# Nanobody mutations against a leucine-rich repeat protein from a legume-clade plant

The target is a leucine-rich repeat-containing protein from the NPAAA clade of legumes; the sequence shown may be just one domain of it. The binder is a 126-residue nanobody. All structures and binding outcomes here come from a structure prediction model, and nothing has been measured in the lab.

Target: MYHLIVQDCPQLELLSDGSLPSNLKLLYLRNCSKLLASMKCALAAATSLFSLYIGEVDMESFPDEGLLPHSLNSLSITWCPNLKKLNHFGLCHLSCLTRLYLSSCPLLECLPEEGLPKSISTLQIWGNCPLLKHRFRKPNGEDWEKIHDIQCIIIDSDIIT

Starting nanobody: QVQLVESGGGLVQPGGSLRLSCAASGSIDFLSDFGWYRQAPGKQRELVAHIDPFGVPPYADSVKGRFTISRDNAKNTVYLQMNSLKPEDTAVYYCNEESPNSTITRSGRRRTKFSWGQGTQVTVSS

The predicted pose of the binder on its target:
């Protein structure tokens, strides 16, 4: 099984067999907060996982330390209305993480103080992220120094540098 | 190595429609991201629409509700359906592929290969 899509299952707490397929490449979770909350061991063990989409999840910070598998290349976080922080300790060991997409997270205040992993080559920010977008103003935005050397930065339709 | 060829541009009146195609060939990976970009005279190139392996597209606010991106993996083709066209949509439209693979530079930074088409002109004029 190459991909798994779970959406609009807010009361679902467990997958039917309690684990993810061993060859899973793509995982899409939308409006499945209880399932995501229960998945730490299963997700950390998903050593083939390439892309993770998280949407419409009720959380104030993400990701918890040890949650995301080392293999992860692409992370998308969309429509998380209460998300305020990206957790450095959940990101810092992801040496394969290349693409970070953030969309419509209105309360997301800033990037981690320590910055993003050096592995990031594409940062894309879309939609209603006013607090985060304000911090990326050239050259004096508080978070500009954290991202200015990323190969590809796209904010809405604007290609930066 | 991915090669991209755009087609479907042309001259159209305001309110009209066009469908752009981007035929991809070479070492295509279903894990690639694709995008449509445009560049009007005297302006910087801007992202119009993006589509990931899940088929989930973000759109620029200026085209939302009017443009639809889609991909046909069997044909290795990405489309941009453009409806209710406005003079402001006049530009050269480019297809882009972001490779799922990357290299690590000497400074420890990751670099990803992007492939671009030659572009197709869209002109919206009364």

Numbering runs sequentially along each chain, so it won't match the usual antibody schemes.

The target site has three characters. One patch is greasy and aromatic: L26, L27, Y28, F50 and Y53. The middle is more polar, with N73, T98, R99, Y101 and T122, and W126 close by. The far side has loops around K118, D149, Q151 and S157, plus I154 and I159.

In the starting model, binder CDR2 covers the greasy patch, CDR1 sits at its edge, and CDR3 spans the middle and the far loops. Framework residues Y37, R45, E46 and L47 cover I159, S157, I154 and W126.

## CDR1 and the first part of CDR3

The first candidate is S32Y with S99E. S32, in CDR1, has no steady contact with the target, while S99, in CDR3, only grazes target R99. It would seem that S32Y plus S99E leaves predicted affinity for the target much lower, so the starting design remains the running best. Neither new side chain finds a steady partner, and binder E46 loses its packing against S157. E99 brings a negative charge near R99, yet no salt bridge forms in the model. The contacts don't fully explain so large a drop.

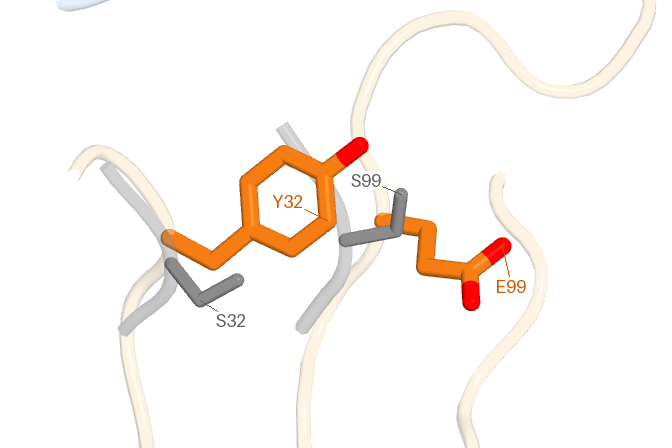
Close-up of S99E and S32Y, old side chains in gray and new ones in orange; target residues would be blue, but none is close enough to be drawn. Dashes in these pictures mark polar contacts in a single prediction; the description keeps to bonds found in a majority of the models.

## CDR2 over the strands, CDR3 over the loops

Next comes P58F with R110P. P58, in CDR2, rests on target W126. R110, in CDR3, hydrogen-bonds to the backbone of S95 and lies against T98 and S119. The predicted effect of P58F plus R110P on binding is strongly negative, and the running best is unchanged. The model doesn't settle on a binding arrangement, so new contacts can't be read. A likely factor is that proline can't replace arginine's long, charged, hydrogen-bonding side chain.

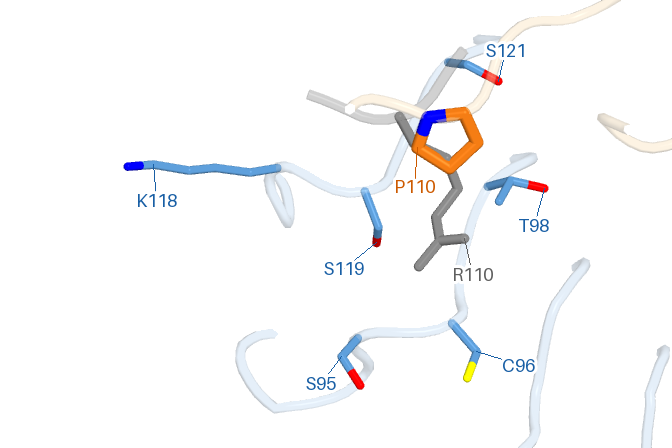
Close-up of R110P with target residues S95, C96, T98, K118, S119 and S121.

The third candidate is F54Y with G108D. F54, in CDR2, is buried against L26, L27, Y28 and Y53; G108, in CDR3, makes slight contact with K118. For the F54Y plus G108D variant, the predicted strength of binding shrinks sharply, and the running best stays put. Again there is no reliable pose to read. Tyrosine's added hydroxyl may be unwelcome in such a greasy spot, but G108D could equally be to blame.

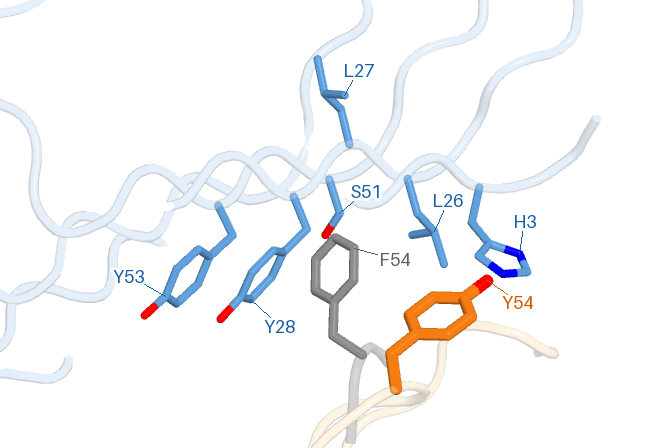
Close-up of F54Y, laid onto the earlier design's pose, with target residues H3, L26, L27, Y28, S51 and Y53.

## The CDR1 edge near L26

Now F30V with S32E, both in CDR1. F30 lies against L26, and S32 still has no steady contact. F30V plus S32E, compared with the running best, is predicted to reduce affinity for the target by a wide margin, so it isn't carried forward. No dependable pose emerges. Valine is smaller than phenylalanine and may cover L26 less well, though the new charge at 32 could matter too.

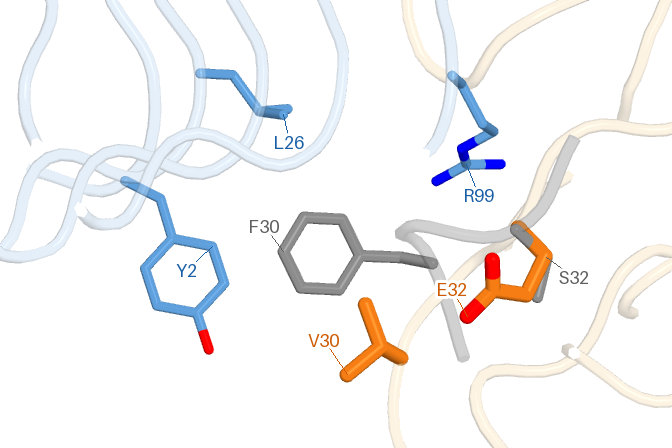
Close-up of F30V and S32E, laid onto the earlier design's pose, with target residues Y2, L26 and R99.

The same two positions return as F30L with S32K, starting from the same contacts. It would seem that F30L plus S32K leaves predicted affinity for the target lower, though not drastically, and the running best holds. L30 loses the contact with L26, K32 gains nothing steady, and P100 in CDR3 comes away from F50. New hydrogen bonds from S107 and R109 to the K118 and P117 region don't make up for this. The lost greasy contact is a plausible reason.

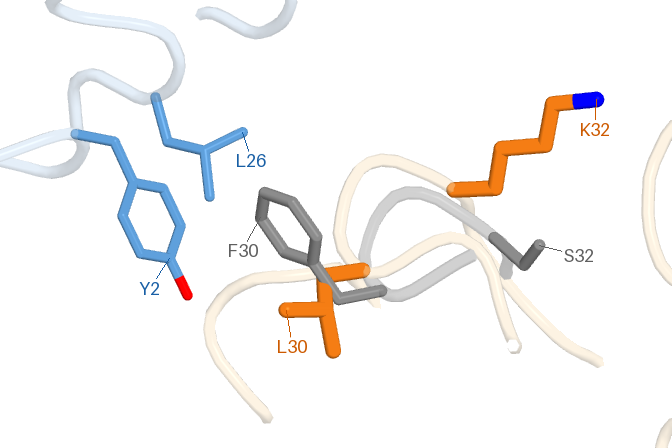
Close-up of F30L and S32K with target residues Y2 and L26.

## CDR2 and the far half of CDR3

The next candidate is F54L with T112Y. F54 fills the patch formed by L26, L27, Y28 and Y53. T112, late in CDR3, hydrogen-bonds to S121 and, through its backbone, to Q151. The effect of F54L plus T112Y on binding is predicted to be heavily negative, and the running best stands. The pose is too uncertain to show new contacts. Leucine lacks the aromatic ring that F54 sets against Y28 and Y53, which may contribute, but the pair can't be separated.

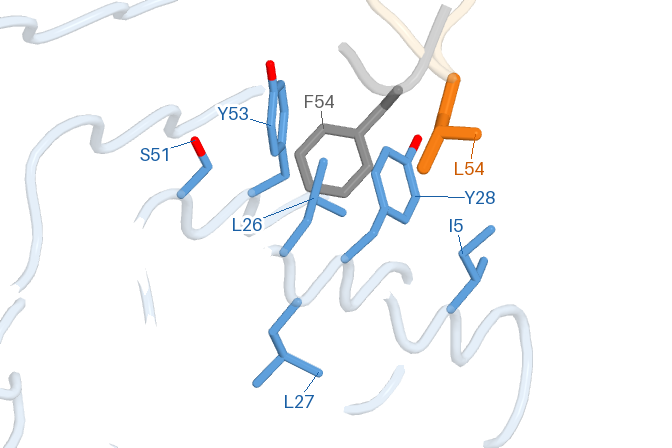
Close-up of F54L with target residues I5, L26, L27, Y28, S51 and Y53.

P58Y with R109G follows. P58 touches W126, and R109, in CDR3, forms a salt bridge with D149. For the P58Y plus R109G variant, the strength of binding shrinks greatly in the prediction, leaving the running best as it was. The modelled placement is unreliable. Glycine has no side chain to pair with D149, so losing that charge pairing is one likely cost.

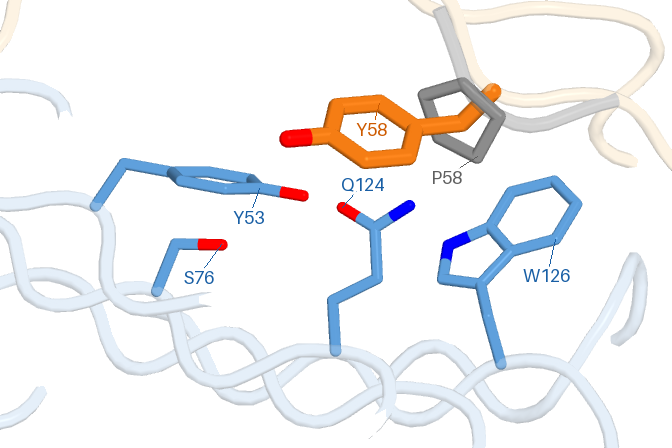
Close-up of P58Y, laid onto the earlier design's pose, with target residues Y53, S76, Q124 and W126.

Then N101T with T112R, both in CDR3. N101 has no steady contact; T112 has the S121 and Q151 hydrogen bonds described above. N101T plus T112R, compared with the running best, is predicted to enhance affinity for the target, and it becomes the new running best. T101 still touches nothing steadily. R112 swaps S121 for hydrogen bonds to N73 and T98, lies along T98 and R99, and keeps its backbone bond to Q151. The longer, polar side chain probably helps by reaching more polar partners, even with R99's like charge nearby.

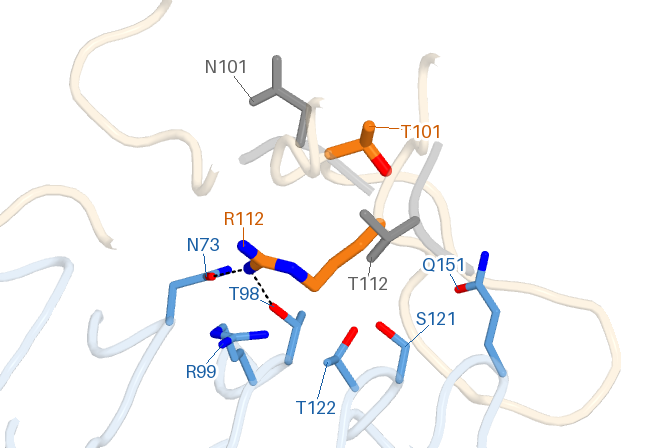
Close-up of T112R and N101T with target residues N73, T98, R99, S121, T122 and Q151.

P58Y now comes alone, on this new background, where P58 touches both Y101 and W126. It would seem that P58Y leaves predicted affinity for the target far lower, so P58 stays. Y58 keeps both neighbors, but H50 loses its hydrogen bond to R99 and E98 loses its packing on T122. The bulkier side chain may disturb the surrounding fit.

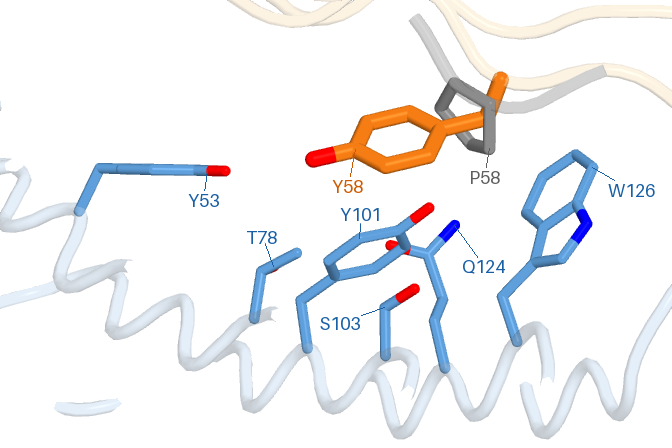
Close-up of P58Y with target residues Y53, T78, Y101, S103, Q124 and W126.

## The CDR1 edge and the CDR2 patch

F30E is paired with V56I. F30 now lies against K25 and L26, while V56, in CDR2, covers Y28. The effect of F30E plus V56I on binding is positive in the prediction, and both mutations are carried forward. E30 turns to M1, I56 covers Y53 as well as Y28, and L47 regains I154. Isoleucine's extra bulk plausibly helps over the two tyrosines, but the share owed to each mutation is unknown.

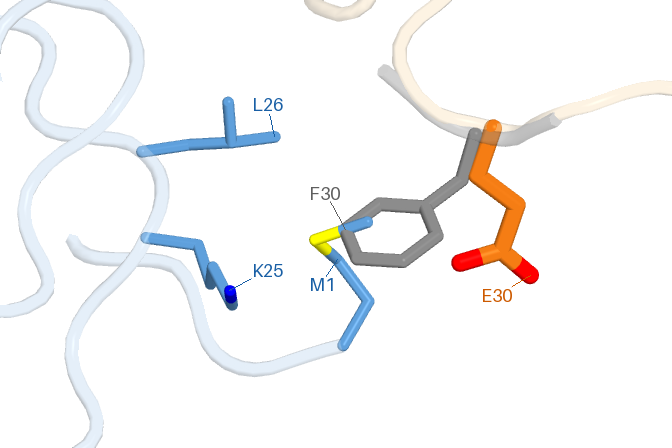
Close-up of F30E with target residues M1, K25 and L26.

## CDR3 over the polar middle

Y59H is paired with R112L. Y59, in CDR2, only brushes W126; R112 holds the contacts with N73, T98, R99 and Q151. For the Y59H plus R112L variant, the predicted strength of binding shrinks, and the running best is kept. H59 moves onto Y101. L112 keeps T98 and the backbone bond to Q151, and adds S121, but loses the side-chain hydrogen bonds to N73 and T98. A greasy side chain can't replace those, which is a likely part of the loss.

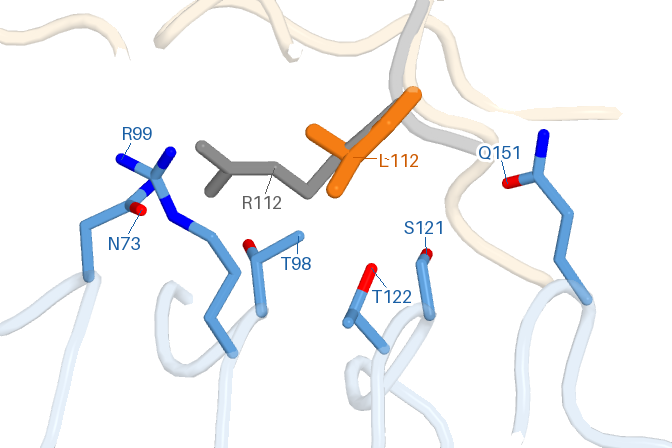
Close-up of R112L with target residues N73, T98, R99, S121, T122 and Q151.

P100G comes with F114M, both in CDR3. P100 rests on F50, and F114 covers Q151 and C152. P100G plus F114M, compared with the running best, is predicted to reduce affinity for the target severely, so neither is kept. G100 has no steady contact, and M114 has only a light one with Q151. Less side-chain cover at both ends of the loop is the simplest explanation.

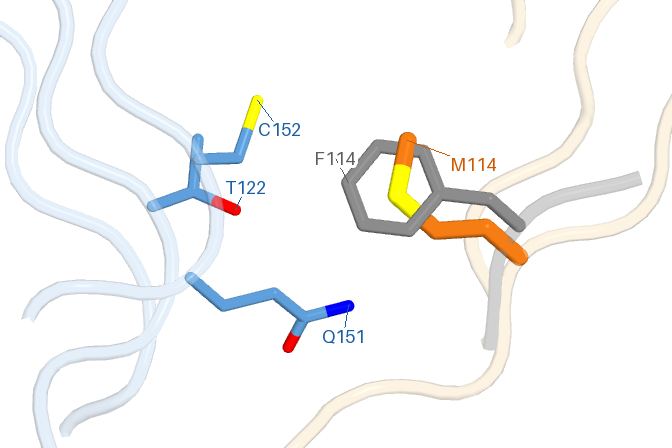
Close-up of F114M with target residues T122, Q151 and C152.

## A light touch in CDR2

D52N stands alone. D52, in CDR2, makes only marginal contact with Y53. It would seem that D52N leaves predicted affinity for the target higher, and N52 joins the running best. The contact with Y53 is just as slight as before. The swap removes a negative charge at nearly constant size, but the contacts don't show why that helps.

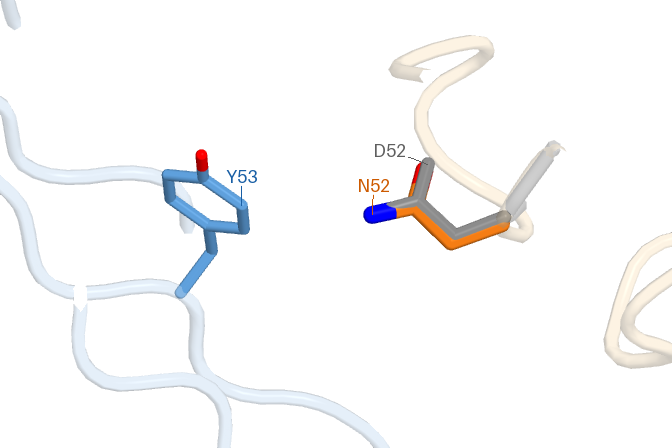
Close-up of D52N with target residue Y53.

## The two ends of CDR3

G108D returns, this time with F114I. G108 is lightly placed by K118, and F114 covers Q151 and C152. The effect of G108D plus F114I on binding is predicted to be negative, and the running best is unchanged. D108 finds no steady contact, not even with the oppositely charged K118, and I114 keeps C152 but loses Q151. The smaller, non-aromatic side chain at 114 may cover less.

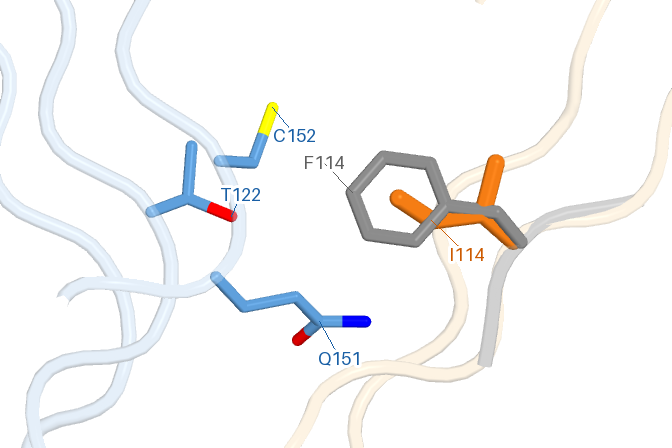
Close-up of F114I with target residues T122, Q151 and C152.

Last is P100I with F114L. P100 sits on F50, and F114 on Q151 and C152. For the P100I plus F114L variant, the strength of binding shrinks in the prediction, and neither mutation is adopted. I100 gains N73 and T98 while keeping F50, yet L114 only grazes C152 and R110 loses its hydrogen bond to the S95 backbone. Those losses may outweigh the extra greasy contact.

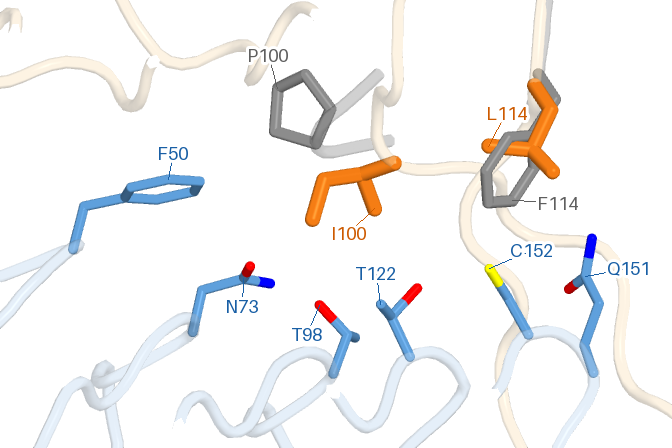
Close-up of P100I and F114L with target residues F50, N73, T98, T122, Q151 and C152.

The overall best is therefore the design carrying F30E, D52N, V56I, N101T and T112R, predicted to bind far better than the start.

Final nanobody: QVQLVESGGGLVQPGGSLRLSCAASGSIDELSDFGWYRQAPGKQRELVAHINPFGIPPYADSVKGRFTISRDNAKNTVYLQMNSLKPEDTAVYYCNEESPTSTITRSGRRRRKFSWGQGTQVTVSS

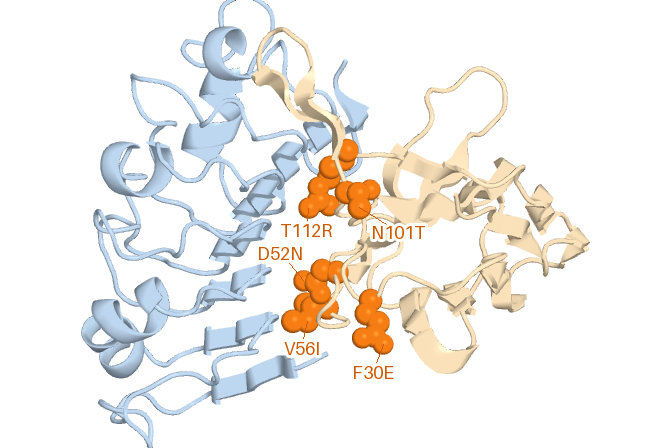
The whole final complex, target in pale blue and binder in pale orange, with the side chains that differ from the start as orange spheres.

## What this target wants from a binder

The predictions favor a large aromatic at 54 over L26, L27, Y28, S51 and Y53; tyrosine and leucine both fare badly there, though always alongside another mutation. Beside it, isoleucine at 56 looks suitable. Keep the compact proline at 58: tyrosine fails even on its own.

In the polar middle, D33 and E98 offer negative charge to R99, while a long, hydrogen-bonding arginine at 112 suits N73 and T98. On the far side, R109 pairs with D149 and R110 reaches the S95 backbone, so both are worth keeping. Phenylalanine at 114 looks better than methionine, isoleucine or leucine, and proline at 100 better than glycine or isoleucine, but these were only tried in pairs.

At the CDR1 edge, glutamate at 30 appears in a favorable pair, whereas valine and leucine appear in unfavorable ones. Avoid assuming that a charge placed near its opposite will pair up: S99E and G108D both come without a steady contact where the pose can be read.